Substitutions in a 90-residue minibinder against a GNAT family acetyltransferase

The target is an acetyltransferase (GNAT) family protein from Enterobacteriaceae.

Target sequence: MSTITIFPTSPYDKTCLQLQDELSATLQQITGSSGRASFDTSAWGERDIFLLACNNNIAVGCGALREVSAEIGEIKRLYARPETRGVGAQLLQALERHALSHGFKTLWLETRKINQRAVAFYLRNGYQICENYGRYAGRPEAVCFEKRLPER

Starting binder, the first working design: MSEDEKFAIYLRFKRQMAEKKGISLAEYLAKYLQNAIDRGLLTNDEEDLRFVKKESDNLTDPDPKVLRRLERIYRKVWRKFLRRLRRGRR

The predicted pose of the binder on its target:
Amino acid sequence: MSTITIFPTSPYDKTCLQLQDELSATLQQITGSSGRASFDTSAWGERDIFLLACNNNIAVGCGALREVSAEIGEIKRLYARPETRGVGAQLLQALERHALSHGFKTLWLETRKINQRAVAFYLRNGYQICENYGRYAGRPEAVCFEKRLPER
Amino acid sequence: MSEDEKFAIYLRFKRQMAEKKGISLAEYLAKYLQNAIDRGLLTNDEEDLRFVKKESDNLTDPDPKVLRRLERIYRKVWRKFLRRLRRGRR
Repeated sequence: MSTITIFPTSPYDKTCLQLQDELSATLQQITGSSGRASFDTSAWGERDIFLLACNNNIAVGCGALREVSAEIGEIKRLYARPETRGVGAQLLQALERHALSHGFKTLWLETRKINQRAVAFYLRNGYQICENYGRYAGRPEAVCFEKRLPER
Repeated sequence: MSEDEKFAIYLRFKRQMAEKKGISLAEYLAKYLQNAIDRGLLTNDEEDLRFVKKESDNLTDPDPKVLRRLERIYRKVWRKFLRRLRRGRR
């Protein structure tokens, strides 16, 4: 039985930078955009979090949540290495638990319409398509999702 | 990697974030811990709660003992955090 350990860590840690580079390369190939520009850590707040997932001390994925407003958080940099099973969903669930415990009511995210695997993943995990928000307004290649978190 | 090593990496990141904000690590941790109290993340150790509330007002140039105690309290919150992140998986 393999055990996935998920814990908060630094997005600047060498292992985490490598996972982010893998995601960026994958997104660049699928969509033509790496997604790096939308993930700025210079204004990292107290409710923001970066998670690393490990299987027996081997890194297998990462993900982040960034505050948008008092009640809204945004999922960023969610990635699971391709030979893993269920790591993406476990990271997403951990981010949702963090969001609940830190006062967020709604989670947002964006992916590109052509990234159909991501679209299907978020639909399976209870996200619904919503109006494009923020920098994505007026961007037809983008699809935005929201999920209302359960009450305490 | 041990929990101590994971915490050290995480604490080093928080120190970097405090530096970017131009505040002491003690100020940064105290603000986080005050919000953790409000959200029920901190333990029921009333001495820790009183310490965090008292020290939040005077942290620009703290006594090293103050910083070390804030770090110990932060580790307790961090351990609870790990447990909450895993709660839905058994």

Every structure and every binding outcome described here is computed from models, and none has been tested by experiment.

1. Q: What is the expected binding outcome of R39H together with F81Q, on the binder's second and fourth helices?
A: Probably unchanged binding, so the working design stays as it is. In that design, the binder's Arg39 hydrogen-bonds through its side chain to the backbone of the target's His102 and lies against that residue, with its positive charge close to that of the target's Arg47. His39 still rests on His102, reaches Gly103, and makes a backbone hydrogen bond to the target's Arg152. The binder's Phe81 sits against the target's Pro8, Ile49 and His98, whereas Gln81 only grazes His98, Ser101 and His102. Gains at one position may offset losses at the other, but the pair cannot be separated.

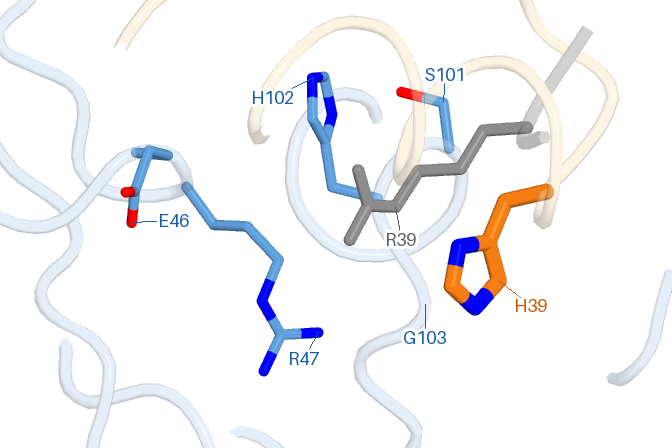
R39H, with the old side chain in gray, the new one in orange, and the target's Glu46, Arg47, Ser101, His102 and Gly103 in blue. Dashes in these pictures mark polar contacts in a single prediction; the text counts only contacts that most of the models share.

2. Q: Could you kindly advise me whether Y10R, on the binder's first helix, weakens or strengthens the grip of this binder on the target?
A: It weakens the grip severely, according to the prediction, and the working design is kept. The binder's Tyr10 lays its aromatic ring against the target's Pro8 and Thr9. With Arg10 the model no longer settles on a trustworthy placement of the binder, so no new contacts can be read. A likely reason is that a charged, flexible side chain is a poor replacement for an aromatic ring beside a proline.

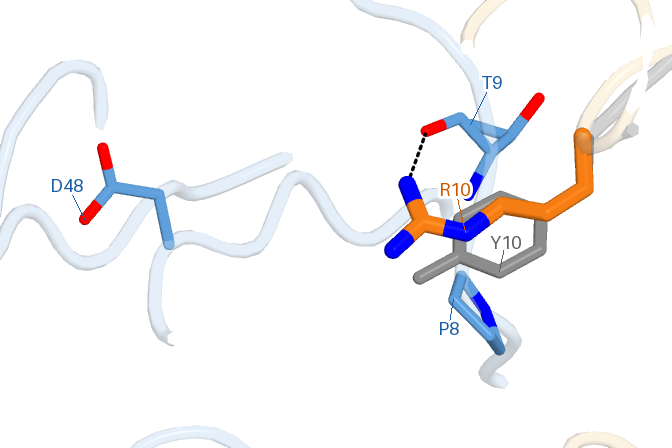
Y10R, shown with the target's Pro8, Thr9 and Asp48.

3. Q: Does the R39I mutant, changed on the binder's second helix, bind the target less well than the working design?
A: Yes, far less well by prediction, and the substitution is not carried forward. The binder's Arg39 offers a side-chain hydrogen bond to the backbone of the target's His102 and rests on that histidine, despite the like charge of the target's Arg47 nearby. Ile39 removes the charge, but it also removes any side-chain hydrogen bonding, and the modeled complex loses its reliable arrangement. The inference is that this spot needs a polar side chain, and that shedding the positive charge is not enough by itself.

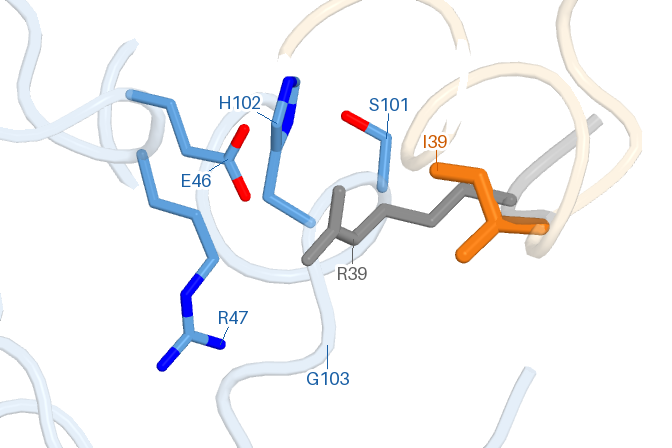
R39I, with the mutant laid onto the earlier design's pose and the target's Glu46, Arg47, Ser101, His102 and Gly103 shown.

4. Q: Does the F13A mutant, changed on the binder's first helix, enhance binding of the binder to the target?
A: No, it is predicted to reduce binding greatly, so the working design is unchanged. The binder's Phe13 is in contact with four target residues: Ser10, Pro11, Tyr12 and Trp44. Ala13 has only a methyl group to offer in place of the ring, and the model can no longer place the binder with confidence. The probable cause is the loss of a large aromatic surface from a patch that itself contains a tyrosine and a tryptophan.

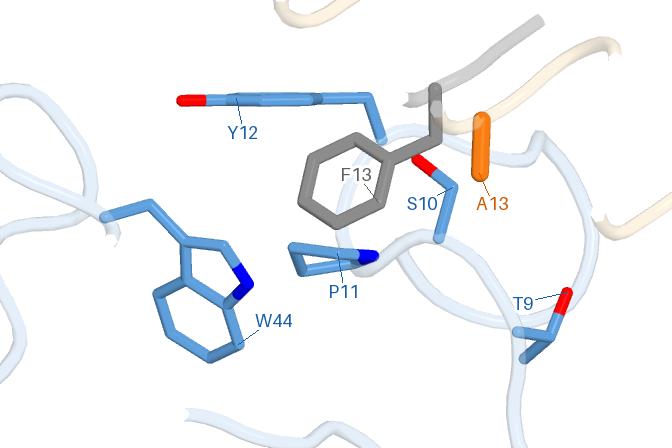
F13A, shown with the target's Thr9, Ser10, Pro11, Tyr12 and Trp44.

5. Q: What is the expected binding outcome of Y32W, on the binder's second helix?
A: Probably unchanged binding, and the working design remains in place. The binder's Tyr32 sits against the target's Glu46 and hydrogen-bonds to the target's His102. Trp32 keeps the contact with Glu46 but gives up that hydrogen bond. The neighborhood shifts as well: the binder's Arg39 lets go of His102 and forms salt bridges with the target's Glu46 and Glu67, the binder's Ile9 meets the target's Asp13, and the binder's Phe81 loses Pro8. These new contacts plausibly compensate for the lost ones.

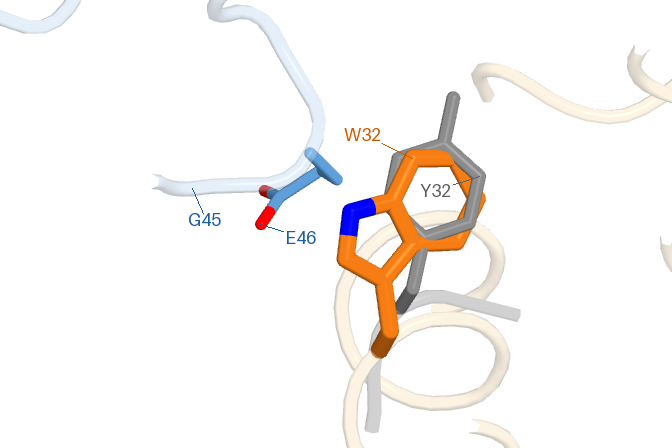
Y32W, with the old binder laid onto the new pose and the target's Gly45 and Glu46 shown.

6. Q: Could you kindly advise me whether K6T with F81W, on the binder's first and fourth helices, weakens or strengthens the grip of this binder on the target?
A: The pair is predicted to weaken it, and the working design is retained. The binder's residue 6 touches the target's Phe7 both as lysine and as threonine. Trp81 keeps all of Phe81's partners, Pro8, Ile49 and His98, then adds contact with His102 and a hydrogen bond to His98. Elsewhere, the binder's Leu85 gains a backbone hydrogen bond to the target's Arg97, and the binder's Arg86 a side-chain one to the backbone of Ile6. On paper the interface grows, so the contacts do not explain the loss, and neither substitution can be singled out for it.

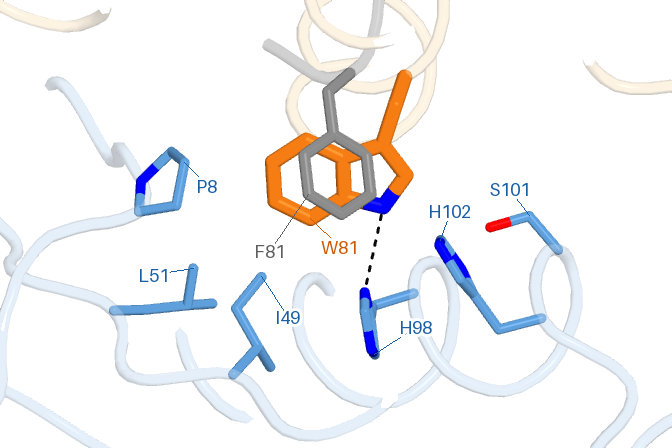
F81W, shown with the target's Pro8, Ile49, Leu51, His98, Ser101 and His102.

7. Q: Does the mutant carrying R39N and R86N, on the binder's second and fourth helices, bind the target less well than the working design?
A: No, it is predicted to bind better, and it becomes the new working design. Asn39 touches the target's Ser101 and His102, and its side chain hydrogen-bonds to the backbone of Gly103. Arg86 had only skimmed the target's Thr5; Asn86 lies against Ile6 and hydrogen-bonds through its side chain to that residue's backbone. The binder's Lys21 also gains a salt bridge with the target's Glu46, Tyr28 a contact with Glu46, and Asn35 one with Arg47. A fair inference is that short, neutral, polar side chains suit these places, though the two substitutions share the credit.

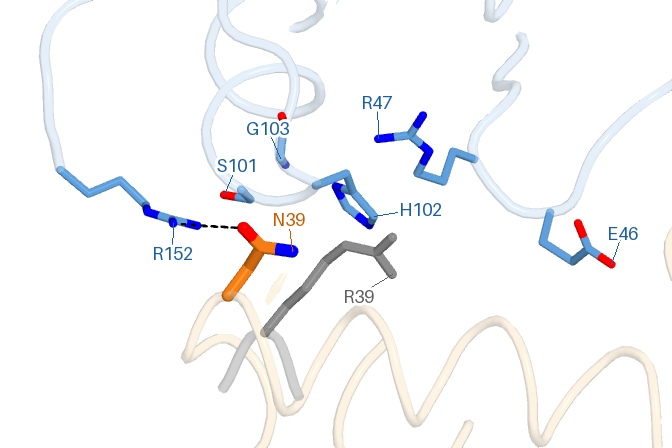
R39N, shown with the target's Glu46, Arg47, Ser101, His102, Gly103 and Arg152.

8. Q: Does the mutant carrying K20H, on the binder's first helix, and L41Y, in a loop, enhance binding of the binder to the target?
A: No, it is predicted to reduce binding, and the working design stands. The binder's Lys20 hydrogen-bonds to the target's Tyr12, while His20 merely brushes Ser42. At position 41 the change runs the other way: Leu41 has slight contact with the target's Ser101 and His102, and Tyr41 sits firmly against both. The salt bridge between the binder's Lys21 and the target's Glu46 also disappears. The lost polar contacts may outweigh the gain at residue 41, but the shares of the two substitutions remain unknown.

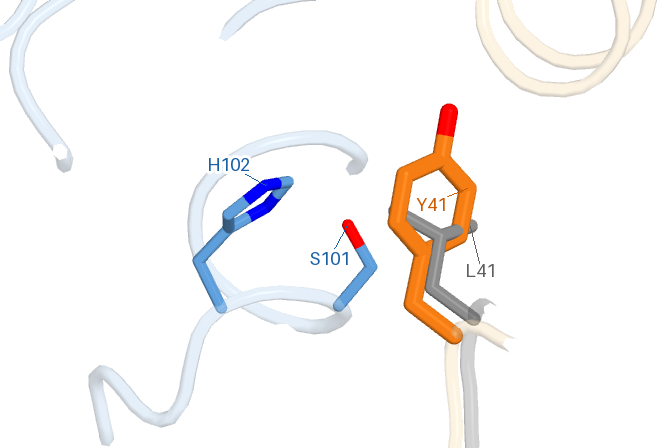
L41Y, shown with the target's Ser101 and His102.

9. Q: What is the expected binding outcome of K6R together with N86H, on the binder's first and fourth helices?
A: Probably diminished binding, so neither substitution is carried forward. Arg6 keeps the contact that the binder's Lys6 makes with the target's Phe7. His86 keeps Asn86's contact with the target's Ile6 and its side-chain hydrogen bond to that residue's backbone, and adds contact with Thr5. Nothing recorded at either position is lost, so the contacts leave the weaker prediction unexplained.

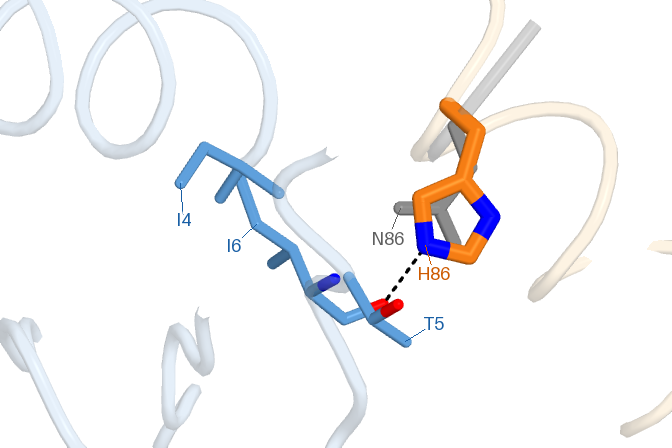
N86H, shown with the target's Ile4, Thr5 and Ile6.

10. Q: Could you kindly advise me whether R84I, on the binder's fourth helix, weakens or strengthens the grip of this binder on the target?
A: It strengthens the grip, the model predicts, and the mutant becomes the working design. The binder's Arg84 hydrogen-bonds to the target's Ser101. Ile84 gives that up, rests against the target's Arg97 and makes a backbone hydrogen bond to it. Nearby, the binder's Leu85 gains contact with Pro8, and Arg87 a backbone hydrogen bond to Arg97. The likely advantage is that a neutral side chain can lie beside the positively charged Arg97 without the repulsion another arginine would bring.

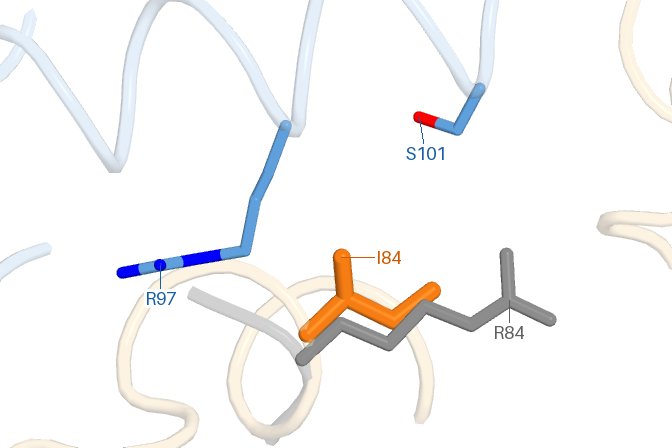
R84I, shown with the target's Arg97 and Ser101.

11. Q: Does the K14Q mutant, changed on the binder's first helix, bind the target less well than the working design?
A: No, it is expected to bind better, and it takes over as the working design. The binder's Lys14 is only in glancing contact with the target's Trp44, Gly45, Glu46 and Asp48. Gln14 is left with a light touch on Trp44 alone. Moving a positive charge away from two acidic residues would ordinarily look unhelpful, so neither the contacts nor simple charge arguments account for this gain.

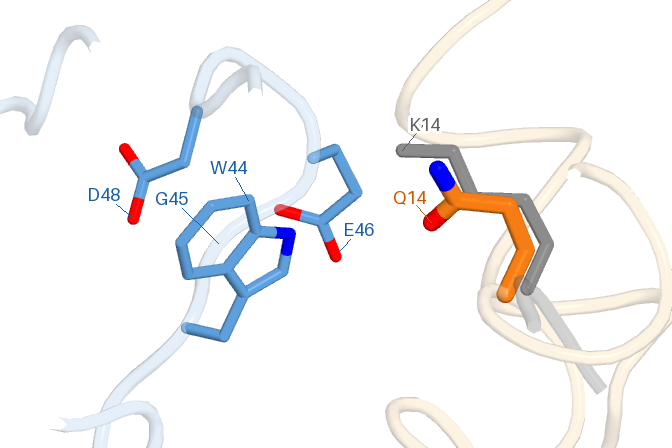
K14Q, shown with the target's Trp44, Gly45, Glu46 and Asp48.

12. Q: Does the mutant carrying Q16E and L85A, on the binder's first and fourth helices, enhance binding of the binder to the target?
A: No, it is predicted to reduce binding, and the working design is kept. The binder's residue 16 has no lasting contact with the target as either glutamine or glutamate. Leu85 sits against the target's Pro8, Leu51 and Ala94, and makes a backbone hydrogen bond to Arg97; Ala85 retains only the hydrogen bond. The binder's Phe81 gains Leu51 but loses His102, and Asn86 loses its contact with Ile6. Lost greasy surface at residue 85 is a plausible cause, although this mutant alone cannot rule out a part for Q16E.

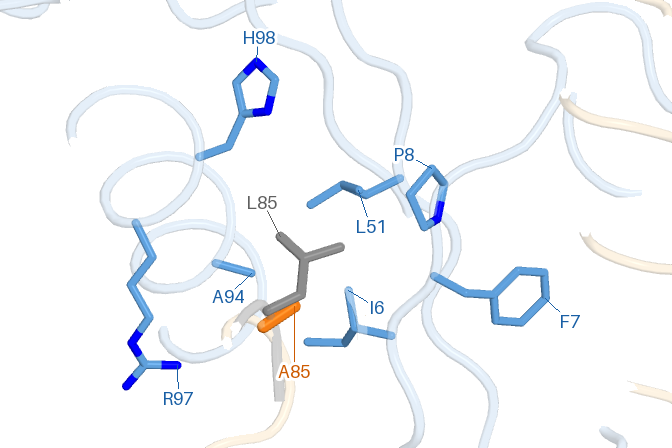
L85A, made alongside Q16E, shown with the target's Ile6, Phe7, Pro8, Leu51, Ala94, Arg97 and His98.

13. Q: What is the expected binding outcome of L85A by itself, on the binder's fourth helix?
A: Probably diminished binding, and the working design does not change. Without Leu85's larger side chain, the binder loses its firm contacts with the target's Pro8, Leu51 and Ala94, along with the backbone hydrogen bond to Arg97. Ala85 has only faint contact with Ile6, Ala94 and Arg97. Because this substitution is made alone, it shows that trimming residue 85 is enough to lower the prediction, most likely through the lost nonpolar surface.

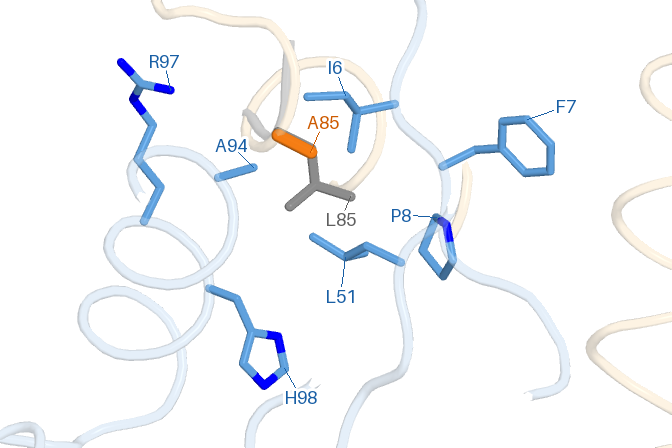
L85A made alone, shown with the target's Ile6, Phe7, Pro8, Leu51, Ala94, Arg97 and His98.

14. Q: Could you kindly advise me whether K20R, on the binder's first helix, weakens or strengthens the grip of this binder on the target?
A: Neither; the predicted grip is essentially unchanged, and the working design keeps its lysine. In this design the binder's Lys20 hydrogen-bonds to the target's Thr41. Arg20 keeps that bond, adds a side-chain hydrogen bond to Thr41's backbone, and rests against Ser42. The extra contacts bring no predicted gain, perhaps because both side chains are long, positively charged and able to serve Thr41.

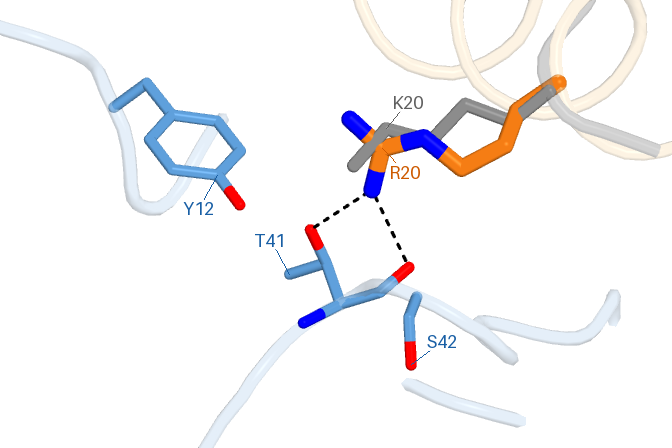
K20R, shown with the target's Tyr12, Thr41 and Ser42.

15. Q: Does the R87G mutant, changed in the loop after the binder's fourth helix, bind the target less well than the working design?
A: No, it is predicted to bind just as well, and with no gain the working design stays. The binder's Arg87 makes a backbone hydrogen bond to the target's Arg97, while Gly87 only skims that residue. The arginine's side chain has no recorded contact of its own, which may be why removing it costs so little.

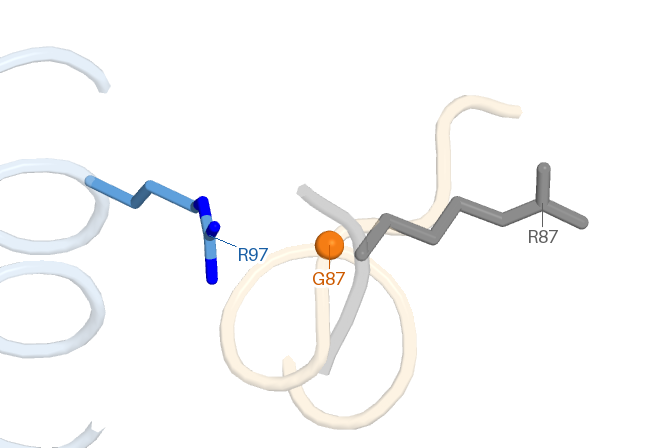
R87G, shown with the target's Arg97.

The final design is therefore the K14Q mutant, which carries K14Q, R39N, R84I and R86N relative to the starting binder. It is predicted to bind far better than that start, with a confidently modeled interface.

Final design: MSEDEKFAIYLRFQRQMAEKKGISLAEYLAKYLQNAIDNGLLTNDEEDLRFVKKESDNLTDPDPKVLRRLERIYRKVWRKFLRILNRGRR

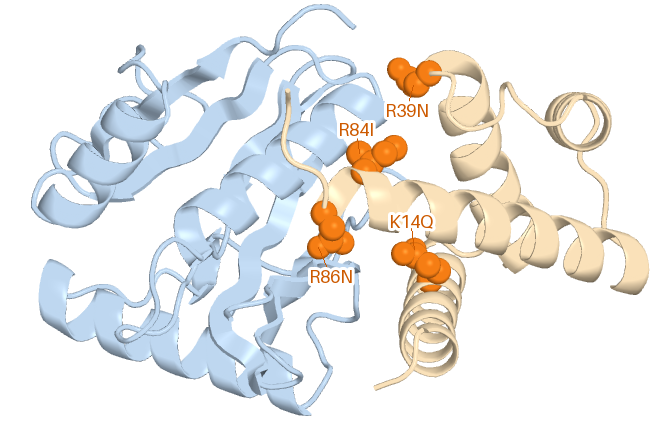
The whole final complex, with the target in pale blue, the binder in pale orange, and the side chains that differ from the start as orange spheres.

Q: What does this target want from a binder?
A: The predictions favor aromatic rings on the first helix: Tyr10 against the target's Pro8 and Thr9, and Phe13 against the patch from Ser10 to Tyr12 and Trp44. Arginine at 10 or alanine at 13 is to be avoided. On the fourth helix, position 85 calls for a leucine-sized nonpolar side chain to cover Pro8, Leu51 and Ala94, and position 84 favors isoleucine over arginine beside Arg97.

Position 39 needs a side chain that can hydrogen-bond near His102 and Gly103. Isoleucine fails badly there, while asparagine belongs to an improved pair with Asn86, whose own share is unproven. Glutamine at 14 is favored over lysine, for reasons the contacts do not show.

Some positions are tolerant: lysine or arginine at 20, tyrosine or tryptophan at 32, and arginine or glycine at 87 come out alike. Evidence at 6, 41 and 81 comes only from paired substitutions, so keeping Lys6, Leu41 and Phe81 is the cautious choice. A longer list of contacts is no guarantee of a better prediction.